# Varying an antibody Fv against the HslVU peptidase subunit

The target was the peptidase subunit of the ATP-dependent protease HslVU (ClpYQ) from Pseudomonadota: MTVIAWDGRTLAADKRSINSGLARTVTKIYRVGDSVVAIAGNLDQGLLMVEWVRNGCNPETFPGSQRDKDDWATVVVADANGVRSYERTPYPIAVEDKFWAAGSGRDFALAAMHLGKSAIEAVQVACVFQSDCGNGCDSYEI

The starting Fv was: VH: QVQLVQSGAEVKKPGASVKVSCKAFGYTFTYHAIHWVRQAPGQGLEWVGWIRPSNGYARYAQKFQGRVTMTRDTSISTAYMELSRLRSDDTAVYYCARQPPYGIVTLDSWGQGTMVTVSS VL: DIQMTQSPSSVSASVGDRVTIACQASQYIDNVVNWYQQRPGKAPQLLIYAAGNLASGVPSRFSGSGSGTDFTLTINSLQPEDFATYYCQQYYELPRTFGGGTKLEIK

Predicted structure:
């Protein structure tokens, strides 16, 4: 699973992917122009959505998710406007909070940032306690 | 509907500072970054930086780092750009422009521009 | 910084002509290029985003193409209102940079 953390300046994510009990190191956060995009959930679907963001977020070309399947992703975009998330539709949910988190490790990350920690530190805390988060942290400042 | 209205022209001497304002109309000011772009007379466009109105966080082009400050007043939906230690090559029209809520990094609405002239 | 090189710097053309303007990036930038039109004495206006997508309200006689390092703006059947300066702009990384501009003049 994944932890994504946003502290108002930095978007950060862990690097662990688990398949049948095997942990692997993967990239979950990408630079797209002067925006940054992080993936939680299905990585294959998330990568299609990253490419869709690169091509301008046109609702008419949104990569369709499989209806009634769990093969979907949350894609989090950070740019000068702040942070927003995309799931099954081309229409995002804008985050208005000072800090925010997503994925299986989000509760640990939120608690850390509530106590004044950065997005990177929040990911690190989640990686200590959440068994399916880990393998390092990638981050970008907006 | 979306409109950005900038403050009037300024004439300044070298070494002075200038503060240009950009008032937003027709949308929720805190949802959209404001970019600043300048254009010297007869020249092309140059990006200065952006500010996020919701929290005041800003990014500047490296060449302006240390001389430019971007601020905002959300109570009057107004963004500001202040440029200090002015020199003659800062003479330009300064534009503010809005980044739309989705779609990537375009500038969909521009202010009318503010001429800043730096001369002795 | 990514340098954007536009060519030509100016074009003389007649109403009804087809014009192509080129823009080359100093490095690979995928398709993250915008095109702006600036009429004399006016602020720039967005024409094209992500290399080939028309902005809202832009006539279909405008089109954009390219990826990687080479990008073009094409205007089919020029109209009197199209005589302006055109700028490409990359948004692959900060600082955002513009091309030097192409002035389209009436012949």
């Amino acid at each position: 699973m994944t932890v994504i953390a946003w502290d108002g300046r930095t978007l950060a994510a862990d690097k662990r992917s688990i398949n049948s009990g095997l942990a692997r190191t993967v990239t979950k956060i990408y630079r797209v122009g002067d925006s940054v995009v992080a993936i939680a959930g299905n990585l294959d679907q998330g990568l299609l959505m990253v490419e869709w963001v690169r091509n301008g977020c046109n609702p008419e070309t949104f990569p369709g998710s499989q209806r009634d399947k769990d093969d979907w992703a949350t894609v989090v975009v950070a740019d000068a406007n702040g942070v927003r998330s995309y799931e099954r539709t081309p229409y995002p949910i804008a985050v208005e909070d000072k800090f925010w988190a997503a994925g299986s490790g989000r509760d640990f990350a939120l608690a850390a940032m509530h106590l004044g920690k950065s997005a990177i530190e929040a990911v690190q805390v989640a990686c200590v306690f959440q068994s399916d988060c880990g393998n390092g942290c990638d981050s970008y400042e907006i | 509907q979306v409109q950005l209205v900038q403050s009037g022209a300024e004439v300044k001497k070298p070494g002075a500072s200038v503060k240009v304002s950009c008032k937003a109309f027709g949308y929720t000011f805190t949802y959209h970054a404001i970019h600043w772009v300048r254009q010297a007379p007869g020249q092309g466009l140059e990006w200065v930086g952006w500010i996020r109105p919701s929290n005041g966080y800003a990014r500047y082009a490296q060449k302006f780092q240390g001389r430019v400050t971007m601020t905002r007043d959300t109570s009057i939906s107004t963004a500001y750009m202040e440029l200090s230690r002015l020199r003659s090559d800062d003479t330009a029209v300064y534009y503010c422009a809005r980044q739309p809520p989705y779609g990537i990094v375009t500038l969909d609405s521009w202010g009318q521009g503010t001429m800043v002239t730096v001369s002795s | 910084d990514i340098q954007m090189t536009q060519s030509p710097s100016s074009v003389s053309a007649s109403v009804g002509d087809r014009v192509t303007i080129a823009c080359q990036a100093s490095q690979y930038i995928d398709n993250v290029v915008n095109w702006y039109q600036q009429r004399p004495g006016k602020a720039p206006q967005l024409l094209i985003y992500a290399a080939g997508n028309l902005a809202s309200g832009v006539p279909s006689r405008f089109s954009g193409s390219g990826s990687g390092t080479d990008f073009t703006l094409t205007i089919n059947s020029l109209q009197p209102e199209d005589f302006a300066t055109y700028y490409c702009q990359q948004y692959y990384e900060l600082p955002r940079t513009f091309g030097g501009g192409t002035k389209l003049e009436i012949k």

Binder residues are marked HC (heavy chain) or LC (light chain), and all others belong to the target. Numbering is sequential along each chain and follows no antibody scheme. Structures and binding outcomes alike were computed, not measured.

The site consisted largely of target loops. HC Trp50, HC Arg52 and HC Gln99 gathered around the Asp79–Gly82 loop, while HC Tyr57 and HC Arg59 reached Ile142. The third LC loop met Asp34, and the first met Arg54 and Asn55 on a helix. Each variant was compared with the incumbent, the best design up to that point.

## LC R96L

The LC R96L variant showed greatly reduced predicted binding. In CDR-L3, LC Arg96 had formed a salt bridge with Asp34. Leucine cannot pair with a carboxylate, which probably explained the loss, although the variant could not be placed reliably on the target.

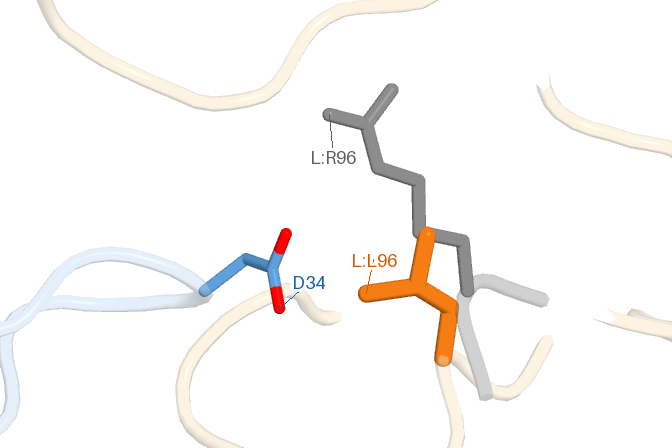
LC R96L beside Asp34, with the old side chain gray, the new one orange and target residues blue. Only one of the repeated predictions is pictured each time, with dashes for its possible hydrogen bonds; the description keeps to bonds found in a majority of the models.

## HC R59I

Following HC R59I, the target was predicted to be bound far worse than by the incumbent. HC Arg59, in CDR-H2, had rested against Ile142 and hydrogen-bonded to its backbone. Isoleucine only grazed that residue, suggesting that the position needed arginine's reach or its hydrogen-bond donors.

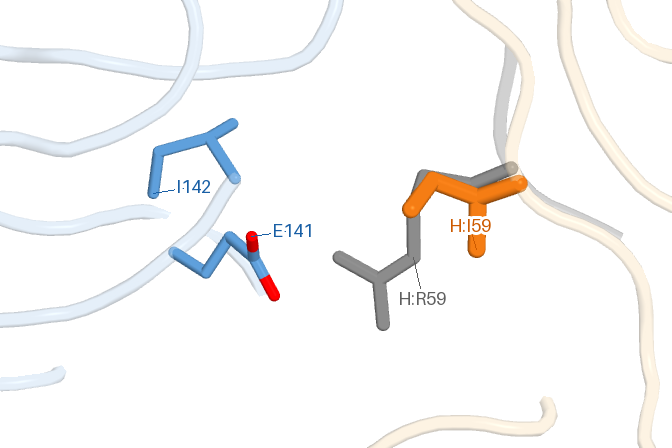
HC R59I near Glu141 and Ile142.

## HC R52L

Under HC R52L, modelled affinity fell steeply. This CDR-H2 arginine had lain against Trp6 and Gly82 while hydrogen-bonding to the backbones of Gly8, Asp79 and Ala80. The variant's placement was uncertain, but leucine has no polar group with which to sustain such a network.

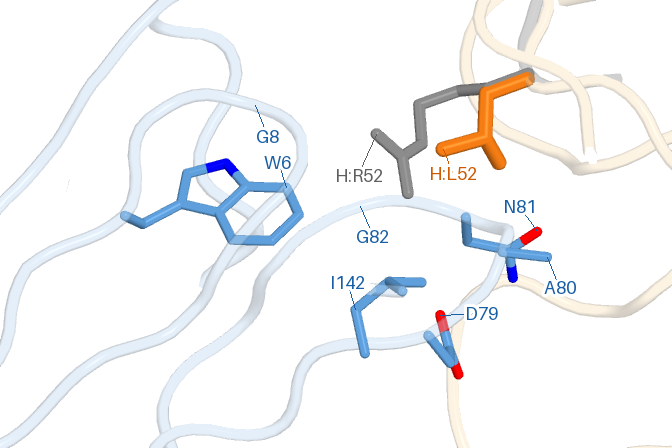
HC R52L laid onto the earlier design's pose, among Trp6, Gly8 and Asp79–Gly82.

## LC N31Y

Set against the incumbent, LC N31Y fell far short in predicted binding. LC Asn31, in CDR-L1, had hydrogen-bonded to Asn55. The much larger tyrosine may have crowded the helix, but no dependable structure emerged to confirm this.

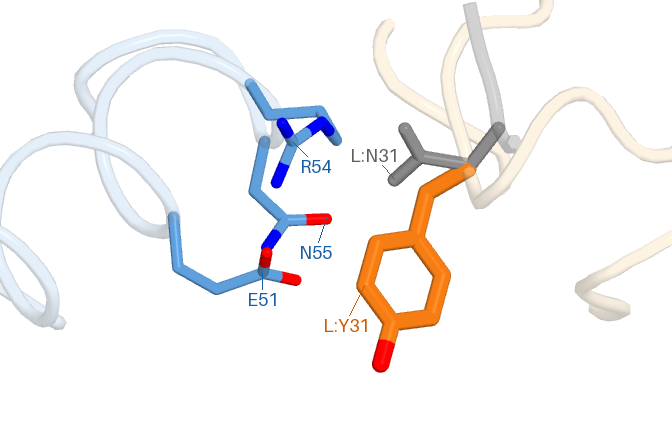
LC N31Y near Glu51, Arg54 and Asn55.

## LC Y92D

The verdict on LC Y92D was improved predicted binding. In CDR-L3, LC Tyr92 had contributed a backbone-to-backbone hydrogen bond with Asp34. Aspartate kept it and added a salt bridge and a backbone hydrogen bond to Arg31, so charge pairing probably helped.

Nearby, LC Asn31 gained a bond to the Arg54 backbone, while LC Asp30 and LC Ala50 lost packing against the helix. This variant became the incumbent.

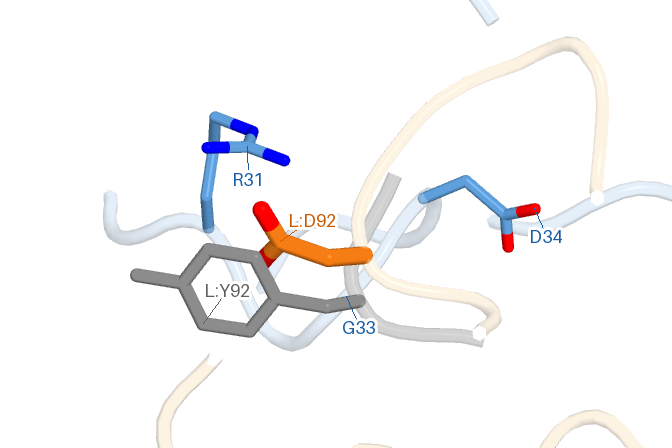
LC Y92D with Arg31, Gly33 and Asp34.

## HC W50L, R52S and G103Y

With HC W50L, R52S and G103Y, the binder was expected to bind far less tightly. HC Trp50 had leaned on Ala80 and Ile142, HC Arg52 had held its hydrogen-bond network, and the backbone of HC Gly103 in CDR-H3 had bonded to Arg84. The new contacts could not be established, and no single change could be blamed.

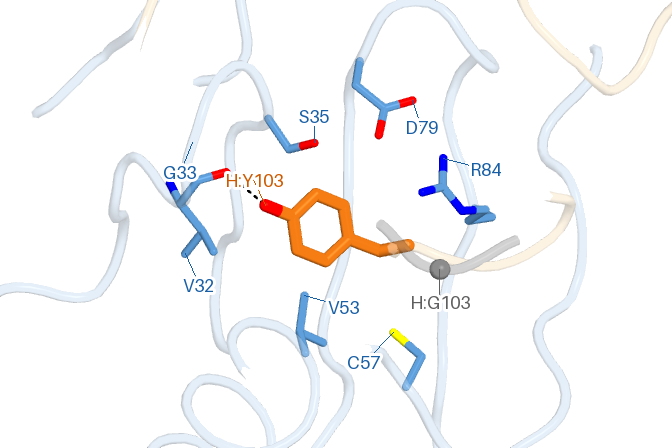
HC G103Y amid target residues including Val32, Val53, Asp79 and Arg84.

## HC R52H

The HC R52H variant showed much weaker predicted binding and no trustworthy bound arrangement. Histidine can form hydrogen bonds, but it is shorter than arginine and usually neutral. Like leucine, it probably could not link the backbones of Gly8, Asp79 and Ala80.

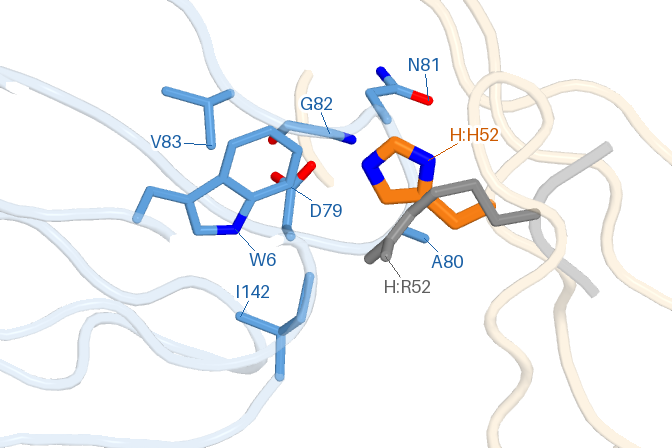
HC R52H near Trp6, Asp79–Val83 and Ile142.

## HC R59D

Following HC R59D, the target was expected to be held far more weakly. In this incumbent, HC Arg59 touched Ile142 without the earlier hydrogen bond, and the aspartate variant could not be positioned with confidence. Both replacements tried here were shorter and lacked positive charge, which may have mattered near the acidic Glu141.

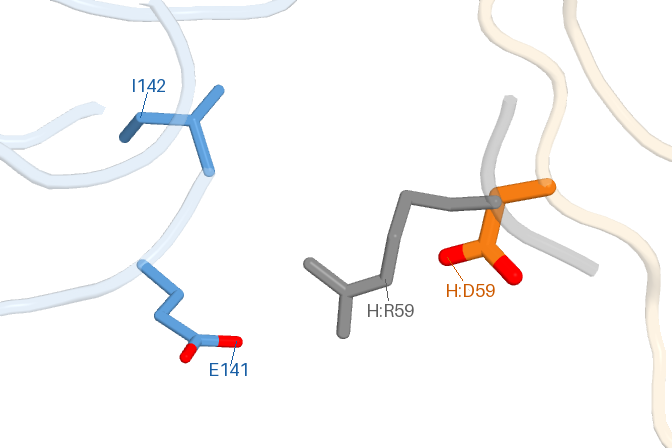
HC R59D beside Glu141 and Ile142.

## HC G103Q

Under HC G103Q, computed affinity held roughly steady. The glycine's backbone bond to Arg84 disappeared, and glutamine merely brushed Gly56. HC Pro101 picked up a backbone bond to Arg84 and HC Arg59 regained its bond to Ile142, while HC Tyr57 lost its Glu141 bond and Ile142 packing. These shifts may have cancelled out, and the incumbent kept its glycine.

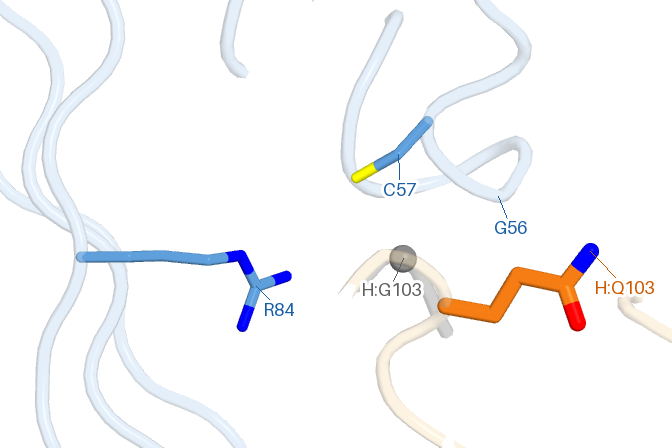
HC G103Q with Gly56, Cys57 and Arg84.

## HC V105N

In predicted binding, HC V105N outperformed the incumbent. The CDR-H3 valine had made only glancing contact with Asp34 and Ser35, whereas asparagine hydrogen-bonded to both. An amide apparently suited this polar patch better than a hydrocarbon did.

HC Arg59 also recovered its Ile142 bond, though HC Tyr57 lost packing there and LC Asn31 lost its Asn55 bond. The change was carried forward alongside LC Y92D.

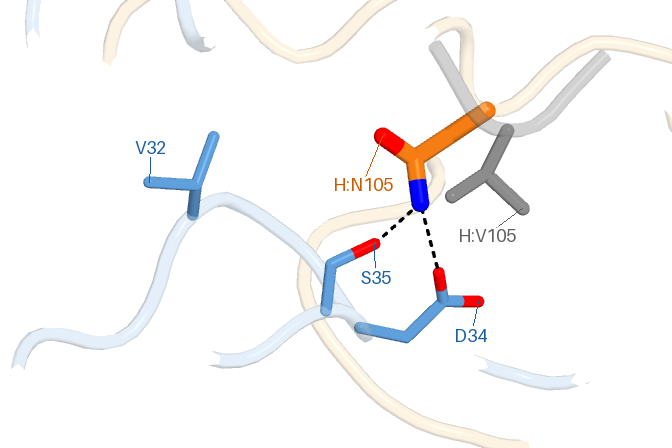
HC V105N near Val32, Asp34 and Ser35.

## LC V33L, D92Y and E93D

The net result of LC V33L, D92Y and E93D was poorer predicted binding. LC position 33, in CDR-L1, made no lasting target contact with either side chain. Restoring LC Tyr92 kept the backbone bond to Arg31 but removed the salt bridge. LC Asp93 formed one instead, where glutamate had scarcely reached, and LC Asn31 regained its Asn55 bond. These contacts did not clearly explain the decline, and none of the changes was kept.

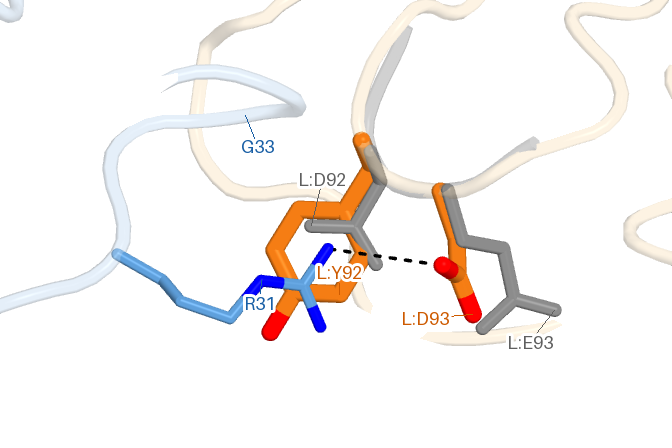
LC D92Y and E93D beside Arg31 and Gly33.

## HC Q99L

With HC Q99L, the Fv was expected to bind much less tightly. HC Gln99, in CDR-H3, had hydrogen-bonded to Asp79 and rested on Asn81. Leucine touched Ala80 and Asn81 but offered the carboxylate no partner. That loss seemingly outweighed both the added packing and the renewed contacts of LC Asn31 and LC Ala50 with Asn55.

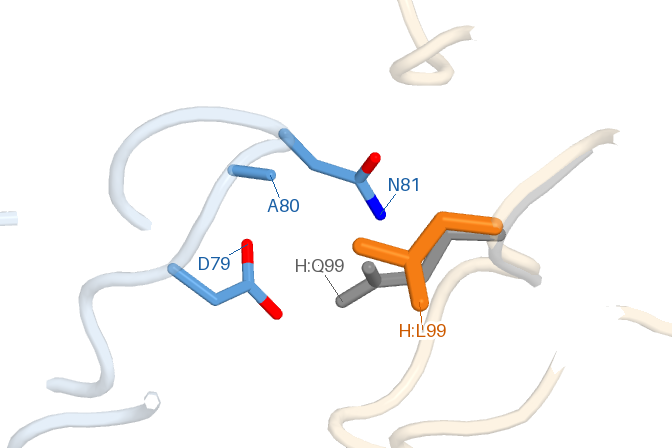
HC Q99L with Asp79, Ala80 and Asn81.

## LC V32F

The LC V32F variant showed improved predicted binding. The CDR-L1 valine had contacted only Gly33, while phenylalanine also reached the target's Val32 and Arg54. The ring probably filled spare room between the target's strand and helix. LC Asn31 bonded to Asn55 again, and this variant became the incumbent.

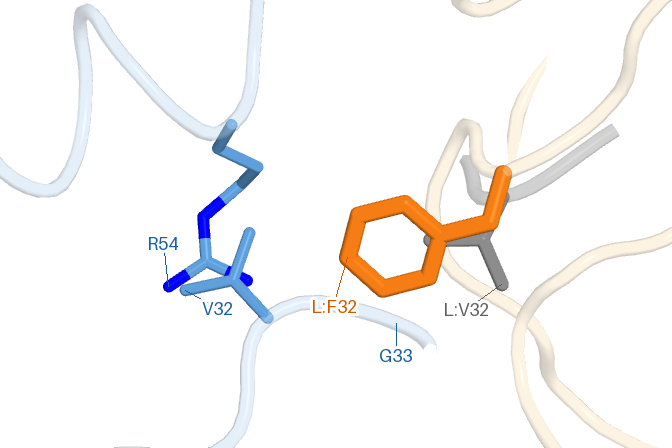
LC V32F with the target's Val32, Gly33 and Arg54.

## HC Y57R, P101F and I104L

Following HC Y57R, P101F and I104L, the target was predicted to be bound better than by the incumbent. In CDR-H2, HC Arg57 replaced tyrosine's hydrogen bond to Glu141 with a salt bridge. It kept the bond to the Ile142 backbone and added packing there, although it sat close to the like-charged Arg9.

In CDR-H3, HC Pro101 had only skimmed Asn81 and Arg84. Phenylalanine lay against both, reached Pro92 and Ala94, and bonded to Arg84 through its backbone. HC Leu104 contacted Val53, whereas isoleucine had contacted the target's Val32.

Elsewhere, HC Tyr31 gained contact with Ala94, HC Gly103 gained a backbone bond with Gly56, and HC Arg59 lost its Ile142 bond. All three changes were kept, but their contributions could not be separated.

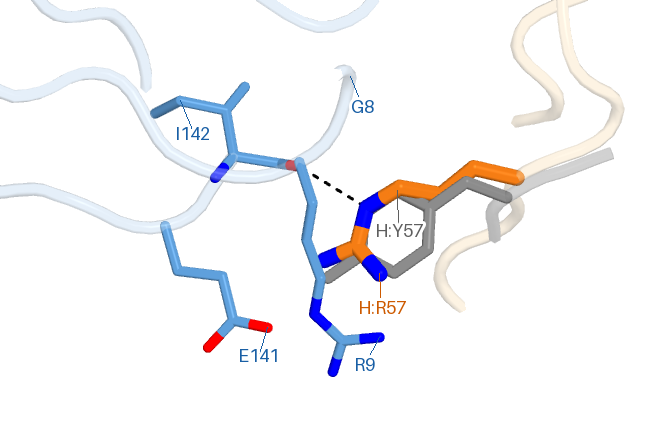
HC Y57R among Gly8, Arg9, Glu141 and Ile142.

## The resulting design

The best design combined LC V32F and Y92D with HC Y57R, P101F, I104L and V105N. Its interface was modelled with confidence, and its predicted binding was far better than that of the starting Fv.

Its sequence was: VH: QVQLVQSGAEVKKPGASVKVSCKAFGYTFTYHAIHWVRQAPGQGLEWVGWIRPSNGRARYAQKFQGRVTMTRDTSISTAYMELSRLRSDDTAVYYCARQPFYGLNTLDSWGQGTMVTVSS VL: DIQMTQSPSSVSASVGDRVTIACQASQYIDNFVNWYQQRPGKAPQLLIYAAGNLASGVPSRFSGSGSGTDFTLTINSLQPEDFATYYCQQYDELPRTFGGGTKLEIK

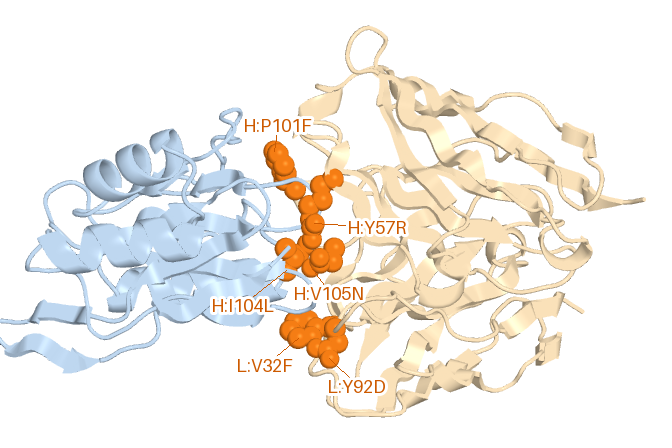
The final complex, with the target pale blue, the binder pale orange and side chains that differ from the start as orange spheres.

## What the predictions favored

The predictions favored polar anchors matched to their partners: HC Arg52 for the backbone at Gly8, Asp79 and Ala80, HC Gln99 for Asp79, and LC Arg96 for Asp34. They also rewarded an acid at LC 92 facing Arg31, an amide at HC 105 facing Asp34 and Ser35, and an aromatic ring at LC 32. HC Arg57, HC Phe101 and HC Leu104 were supported only as a set.

They disfavored leucine at any of the three anchors, histidine at HC 52 and a bulky tyrosine at LC 31. Arginine was also preferred at HC 59, even though it held no steady contact in the final model. Overall, the predictions favored adding contacts where a side chain did little, while leaving the established polar anchors intact.